Side-chain substitutions in an antibody Fv directed at a DUF2283 protein

The site addressed here, on a DUF2283 domain-containing protein from Desulfofundulus, poses a problem of mixed chemistry. Its strands and loops place many carboxylates among aromatic and aliphatic side chains, so a binder must cover nonpolar surface while accommodating charged groups that are costly to take out of water. All structures and outcomes below are computed, with effects on binding inferred from models of the complex and not from experiment.

Target sequence, possibly one domain of the protein: MKITYDFEGDVLYILLREARPDDSFDINPGITAEVDENGELIGIEIVAARERGISLNDLHLENLPYLPASRAI

Starting Fv: VH: EVQLVESGGGLVQPGGSLRLSCATSGFEFEDYDMSWVRQPPGKALEWLGFIRNKRSGGTTEYSASVKGRFSISRDNSQSILYLQMNTLRAEDSATYYCAREVHLSRILLYWGQGTSVTVSS VL: DIVMTQSPSSLAVSAGEKVTMSCKSSQSLSKDKYSDKRLAWYQQKPGQSPKLLIYWASIRYSGVPDRFTGSGSGTDFTLTINGVQAEDLAVYYCKQDLVLSTFGGGTKLELK

In silico complex, binder last:
């Protein structure tokens, strides 16, 4: 999973799965889902993320799966 | 910081060919769609086409005005965007810009400073 | 092929005045009922590359003063500058991004 934030555009993209994009659909105004050829979700784009109260400054990750000690950070 | 630097412009005769380069830095080039835009002296901006990112297959789309004559390509290992222009005409004389697209919205946040192309005999 | 028509082609105003410029598309720029309004406004000052002002018809880009307001939907879009300043001398372009991309012909803003 990869989260990308374009600070100047205030655009957040959440890549859930590596796949070839085929189409996109609006979930809400300014929130768009990207899907593959089978209609399965690849990622979500959120415009005006700060104005929606979405911030990466306070990101909490809980109950992550076990990983080898060498997997890093 | 995001940087886009065009090069390869110059004087060329009608019917000739020219290849423009856009050297990029400050971002993961292969993750972004890229556009070419031109502007004849004193005239309006004209979008020419774009090339999709690597995950999307690197495919291209063109405006009707240049389709069949111009070709966009990318070198993801060197982070360079190219515009191959063939069968050049006087009306192709312009400043040529490369620009980086925002993924699904396709707005152009980052622009190069442009390179000048003059087609004359 | 979506044609974008801007009007007026140029205008001259005094500093502090309110200006309104129009951008019309040959077909609706709304994708569905929640509508991505696939329209952006760009400012190009003399001798410079274009810069983004407004995206998604009405969202100001980071650092753009609040005197700039974008509005509209469907086929009719407007850029308003409420209290024009000297640094606003530029050509303003709309761009649709629904079917490929198309710039309008531009509106040149001059100060009297």
């Amino acid at each position: 999973m990869k989260i990308t934030y374009d600070f100047e555009g205030d655009v957040l993209y959440i890549l859930l799965r590596e796949a070839r994009p085929d189409d996109s659909f609006d979930i809400n105004p300014g929130i768009t889902a990207e899907v593959d050829e089978n209609g399965e979700l690849i990622g979500i784009e959120i415009v005006a993320a700060r104005e929606r109260g979405i911030s990466l400054n306070d990101l909490h990750l809980e109950n992550l799966p076990y990983l080898p000690a060498s997997r890093a950070i | 910081e995001v940087q886009l630097v065009e090069s390869g412009g110059g004087l060329v005769q009608p019917g000739g060919s020219l290849r423009l380069s856009c050297a990029t830095s400050g971002f993961e080039f292969e993750d972004y769609d890229m556009s070419w835009v031109r502007q004849p002296p004193g005239k309006a901006l004209e979008w020419l086409g774009f090339i999709r990112n690597k995950r999307s297959g690197g495919t291209t789309e063109y405006s009707a005005s240049v389709k069949g004559r111009f070709s966009i390509s990318r070198d993801n290992s060197q982070s360079i965007l190219y515009l191959q222009m063939n069968t050049l005409r006087a009306e192709d004389s312009a400043t040529y810009y490369c620009a980086r697209e925002v993924h699904l919205s396709r707005i152009l946040l980052y622009w190069g400073q442009g390179t000048s192309v003059t087609v004359s005999s | 092929d979506i044609v974008m028509t801007q009007s007026p082609s140029s205008l001259a105003v005094s500093a502090g005045e309110k200006v309104t410029m129009s951008c019309k598309s040959s077909q609706s720029l709304s994708k569905d009922k929640y509508s991505d309004k696939r329209l952006a406004w760009y400012q190009q000052k003399p001798g410079q590359s274009p810069k983004l002002l407004i995206y998604w018809a009405s969202i100001r880009y980071s650092g753009v003063p609040d005197r700039f307001t974008g509005s509209g939907s469907g086929t009719d879009f407007t850029l308003t500058i409420n209290g024009v300043q000297a640094e606003d001398l530029a050509v303003y372009y709309c761009k649709q991004d629904l079917v490929l991309s198309t710039f309008g012909g531009g509106t040149k803003l001059e100060l009297k």

Binder residues carry the prefix H: or L: for the heavy or light chain, and unprefixed residues belong to the target. Numbering is sequential along each chain and follows no antibody scheme.

In the starting model, CDR-H3 lies against the target's strands, with H:Leu104 and H:Ser105 making backbone hydrogen bonds to Glu45. H:Arg55 pairs with Glu34 and H:Arg100 with Asp6, while the light chain reaches Glu8, Gly9, Ser24, Gly30 and Val47. Each mutant is built on, and compared with, the best design so far.

(1) Changing H:Ser56 to Arg and H:Leu104 to Asn puts the mutant far behind in the prediction. Originally the CDR-H2 serine rests on Pro21 and the CDR-H3 leucine against Thr32, Glu34 and Glu45. The mutant cannot be placed reliably on the target, so its contacts are unknown. Loss of the leucine's nonpolar surface is a plausible cause, but the two substitutions cannot be separated, and neither is kept.

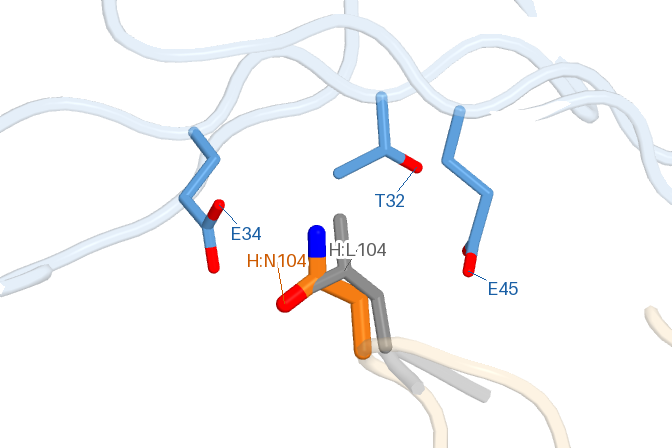
H:Leu104 to Asn beside Thr32, Glu34 and Glu45, with the old side chain in gray, the new one in orange and target residues in blue. Only one of the repeated predictions is pictured each time, with dashes for its possible hydrogen bonds; some don't hold up in repeat predictions, and the text doesn't count them.

(2) L:Tyr61 to Gln, in CDR-L2, makes no appreciable difference in silico. The tyrosine hydrogen-bonds to Glu8 and covers the Glu8–Gly9 loop, whereas glutamine only grazes it. The ring's contacts therefore seem dispensable, although the starting design is retained.

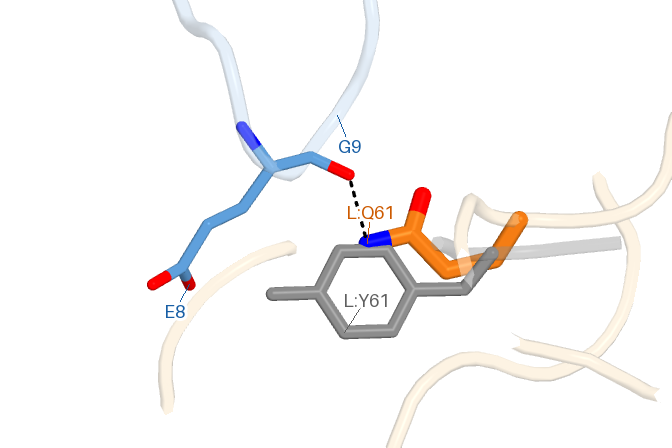
L:Tyr61 to Gln near Glu8 and Gly9.

(3) With L:Tyr61 to Leu, the mutant comes out ahead in the prediction. Leucine gives up the contacts with Glu8 but stays against Gly9, and neighbouring L:Ser62 gains a hydrogen bond to Arg50. The benefit may come from a small resettling of the loop more than from leucine's own packing. This becomes the best design so far.

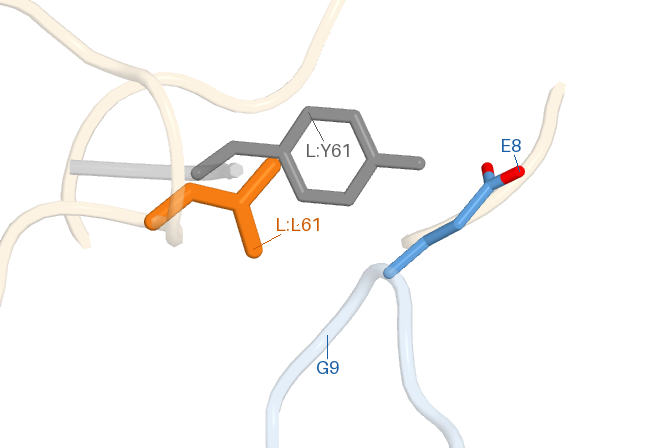
L:Tyr61 to Leu near Glu8 and Gly9.

(4) H:Thr59 to Asp, in CDR-H2, leaves the prediction level. A marginal contact with Arg20 becomes a salt bridge, but such a pair at the rim of an interface may only repay the cost of desolvating it. Threonine stays.

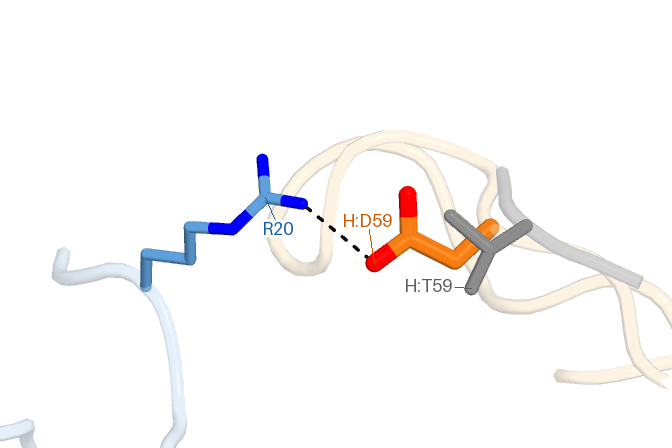
H:Thr59 to Asp near Arg20.

(5) The mutant carrying H:Ser105 to Ala performs on a par with the best design so far in silico. Alanine lacks the hydroxyl through which this CDR-H3 serine bonds to Glu45, yet it holds the same residue through the backbone. Main-chain pairing appears sufficient here. The substitution is not adopted.

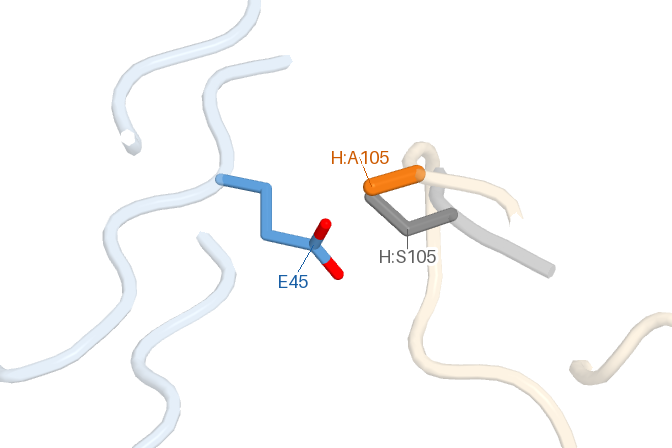
H:Ser105 to Ala near Glu45.

(6) Together, H:Leu109 to Trp and L:Ile59 to Leu underperform in silico. In CDR-H3, tryptophan extends the leucine's contact with Gly9 to Val11, while the CDR-L2 residue remains at the fringe of Val47. Elsewhere, H:Ser105 loses its hydrogen bond to Glu45, L:Leu61 leaves Gly9 and L:Ser62 releases Arg50. The bulky indole may displace its neighbours, though its effect is not isolated. Both substitutions are discarded.

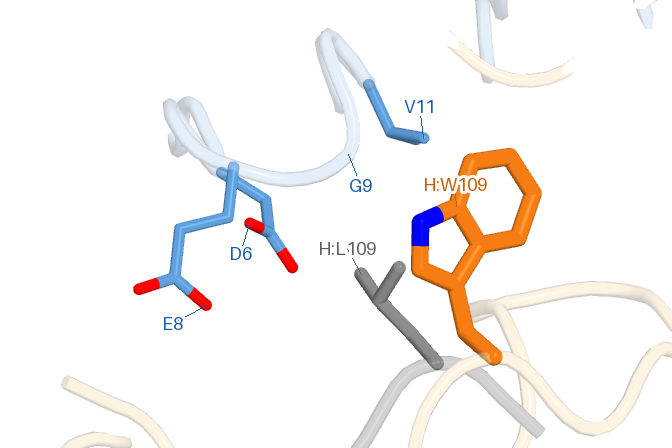
H:Leu109 to Trp near Asp6, Glu8, Gly9 and Val11.

(7) Combining H:Ser56 to Lys with L:Trp56 to Asn yields a mutant that comes out behind in the prediction. Lysine keeps the contact with Pro21 and adds a salt bridge to Glu34, but adjacent H:Arg55 no longer lies against Ala19 and Pro21. In CDR-L2, asparagine scarcely reaches the surface that tryptophan covers across Asp26, Pro29 and Gly30. Proline and glycine suit a flat ring, so its removal could be costly, as could the disturbance of H:Arg55. Neither change is carried forward.

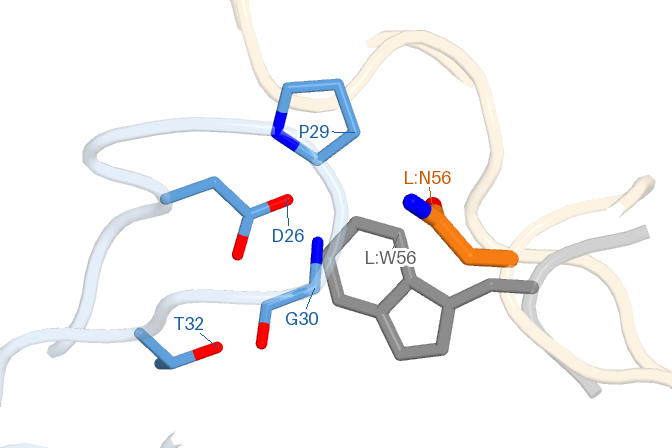
L:Trp56 to Asn near Asp26, Pro29, Gly30 and Thr32.

(8) On its own, H:Leu104 to Arg underperforms in silico. Arginine preserves the backbone bond to Glu45 and forms a salt bridge with Glu34, but abandons the leucine's packing against Tyr13 and Thr32. L:Tyr55 also loses a hydrogen bond to the Ala48 backbone. Despite the flanking glutamates, this spot seems to reward compact nonpolar bulk over a complementary charge, and leucine remains.

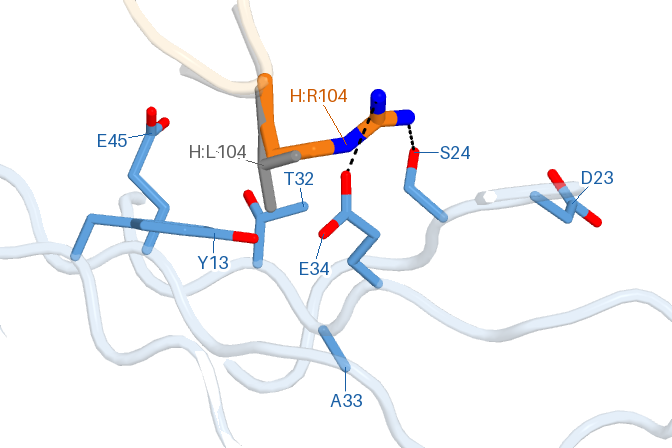
H:Leu104 to Arg among Tyr13, Thr32, Glu34 and Glu45.

(9) H:Leu104 to Lys comes out behind in the prediction. Lysine also pairs with Glu34 and keeps the backbone bond, but of the leucine's four packing partners only Glu34 is left. The contacts of H:Tyr110 with Asp6 and of L:Ser62 with Arg50 disappear too. Since H:Arg55 engages Glu34 from the outset, a second cation probably offers too little to compensate. Leucine is again retained.

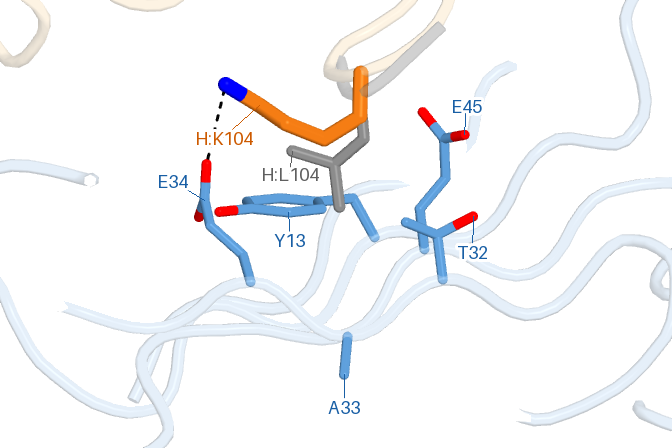
H:Leu104 to Lys among Tyr13, Thr32, Glu34 and Glu45.

(10) The double mutant H:Leu109 to Glu and L:Ser62 to Thr underperforms in silico. Threonine keeps the bond to Arg50 and adds hydrogen bonds to the backbone of Phe7 and Glu8, and other CDR-L2 residues gain packing. Glutamate bonds to the Gly9 backbone but brings a negative charge close to Asp6. Meanwhile H:Arg55 slips off Ala19 and Pro21, and H:His103 loses its backbone bond to Glu45. Repulsion may outweigh the gains, but neither substitution is tested alone, and both are dropped.

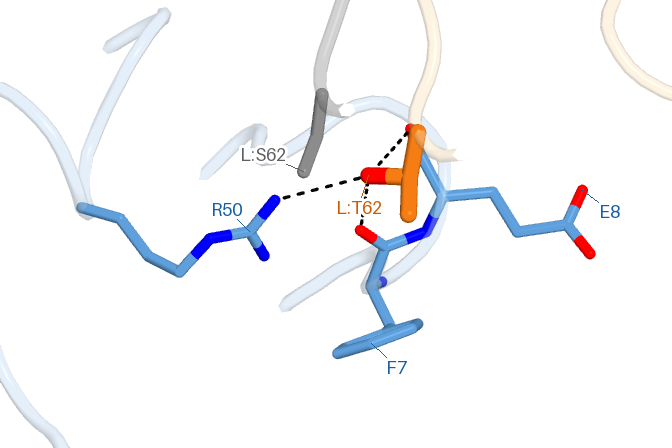
L:Ser62 to Thr near Phe7, Glu8 and Arg50.

(11) For L:Arg60 to Lys, the prediction is essentially unchanged. Neither residue makes a lasting contact with the target from this CDR-L2 position, and the charge is conserved. Arginine is left in place.

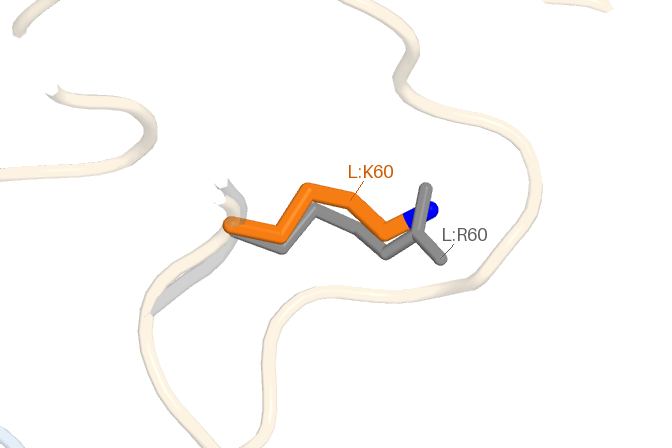
L:Arg60 to Lys, with no target residue near enough to be drawn.

(12) H:His103 to Asn outperforms the best design so far in silico. The smaller CDR-H3 residue keeps the backbone bond to Glu45, although both it and H:Leu104 lose contact with Tyr13, and L:Tyr55 releases Ala48. In CDR-L1, L:Lys31 gains a salt bridge to Asp23 and L:Asp32 a hydrogen bond to the Asp26 backbone. Removing the imidazole may let the Fv settle closer to the Asp23–Asp26 strand. The substitution is kept.

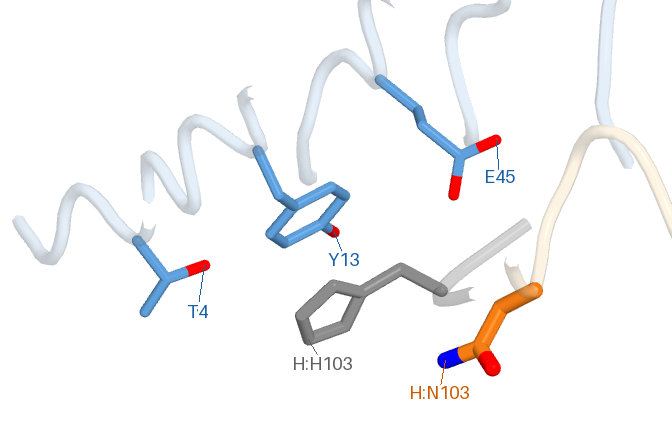
H:His103 to Asn near Thr4, Tyr13 and Glu45.

(13) Changing L:Asp97 to Asn, in CDR-L3, brings the mutant out ahead in the prediction. Neither side chain touches the target consistently, so contacts do not explain the gain. Removing a negative charge may ease long-range repulsion from the acidic site, or alter how the binder's loops support one another. This mutant is now the best design so far.

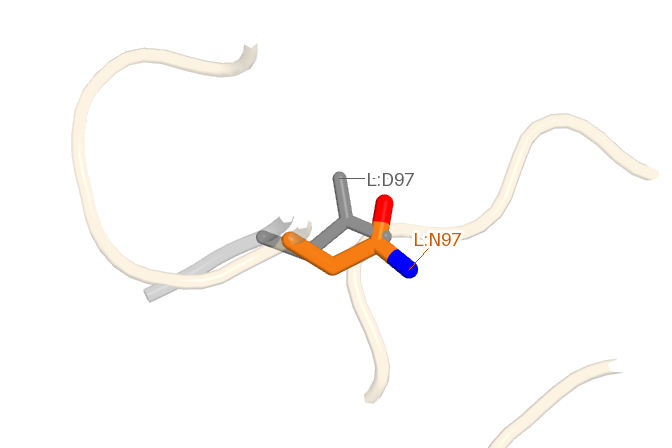
L:Asp97 to Asn, with no target residue near enough to be drawn.

(14) The reversion L:Leu61 to Tyr comes out level in the prediction. Both residues rest on Gly9. H:Tyr110 gains a hydrogen bond to the Gly9 backbone, while H:Leu109 leaves Gly9, L:Lys31 loses its salt bridge to Asp23 and L:Lys37 leaves Pro29. The earlier advantage of leucine thus seems to depend on the surrounding sequence. Leucine is retained in this comparison.

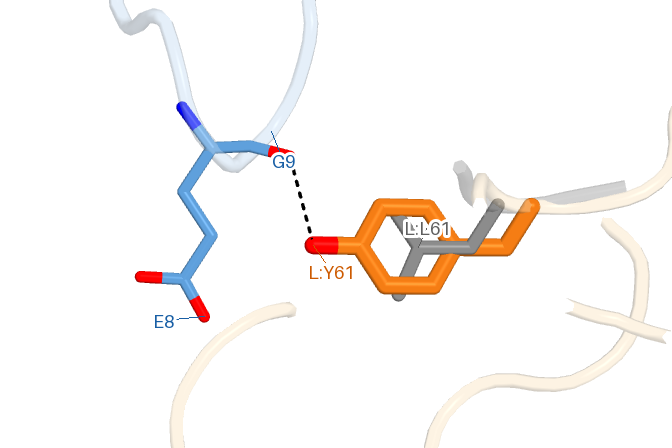
L:Leu61 to Tyr near Glu8 and Gly9.

(15) Pairing H:Glu101 to Gln with L:Leu61 to Tyr gives a mutant that outperforms the best design so far in silico. Tyrosine lies on Gly9 and bonds to the Glu8 backbone, and H:Tyr110 again gains its bond to Gly9 as H:Leu109 withdraws. The CDR-H3 residue at H:101 has no stable target contact in either form. Because the reversion alone is neutral on the same background, the gain points to the glutamine, alone or in concert with tyrosine, perhaps again through the removal of negative charge. Both substitutions are kept.

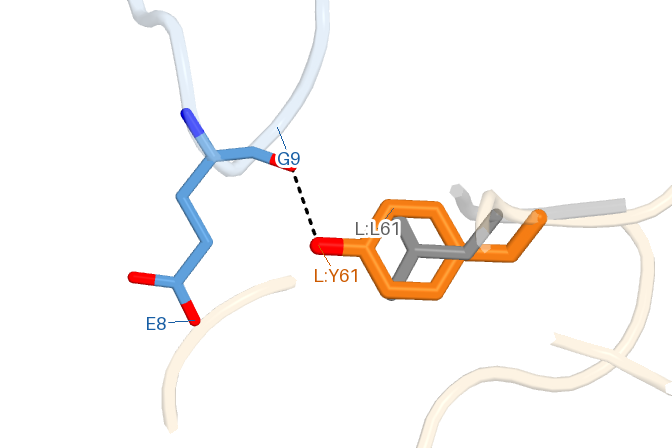
L:Leu61 to Tyr near Glu8 and Gly9, in the mutant that also carries H:Glu101 to Gln.

This last mutant is the best design overall, and it comes out far ahead of the start in the prediction, with a confidently modelled interface. Since L:61 has returned to tyrosine, it differs from the start only by H:Glu101 to Gln, H:His103 to Asn and L:Asp97 to Asn.

Final Fv: VH: EVQLVESGGGLVQPGGSLRLSCATSGFEFEDYDMSWVRQPPGKALEWLGFIRNKRSGGTTEYSASVKGRFSISRDNSQSILYLQMNTLRAEDSATYYCARQVNLSRILLYWGQGTSVTVSS VL: DIVMTQSPSSLAVSAGEKVTMSCKSSQSLSKDKYSDKRLAWYQQKPGQSPKLLIYWASIRYSGVPDRFTGSGSGTDFTLTINGVQAEDLAVYYCKQNLVLSTFGGGTKLELK

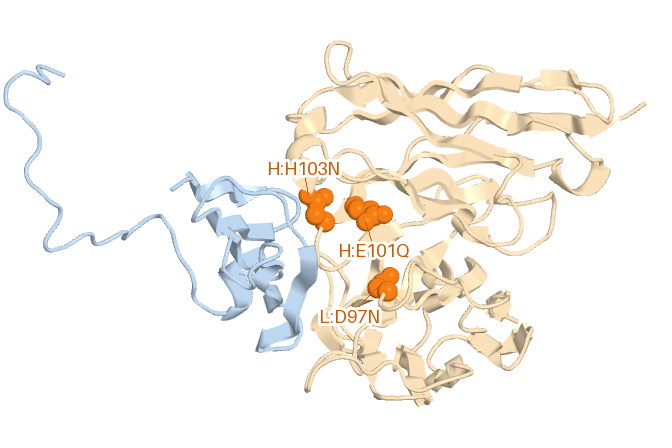
The whole final complex, with the target in pale blue, the binder in pale orange and the side chains that differ from the start as orange spheres.

The predictions favor a binder whose CDR-H3 backbone pairs with Glu45 through H:103 to H:105. Asparagine is preferred to histidine at H:103, either serine or alanine serves at H:105, and H:104 is best left as leucine, set against Thr32, Glu34 and Glu45. Around this centre, the final model has H:Arg55 and H:Arg100 countering Glu34 and Asp6, H:Val102 on Val11, and aromatic rings from H:Tyr110, L:Tyr55 and L:Trp56 over Asp6 and Glu8, Val47, and Pro29 and Gly30, respectively. CDR-L1 supplies L:Lys31 for Asp23 and L:Arg38 for Asp26. These surrounding assignments rest on modelled contacts and are not tested singly. L:61 tolerates several side chains.

Away from direct contact, the predictions favor neutral amides over carboxylates at L:97 and probably H:101. They argue against trading the leucine at H:104 for a cation and, less certainly because the substitutions come in pairs, against a large ring or an acid at H:109, a long cation at H:56, or loss of the ring at L:56. On this acidic site, shedding negative charge that has no partner on the target does more for predicted binding than adding salt bridges.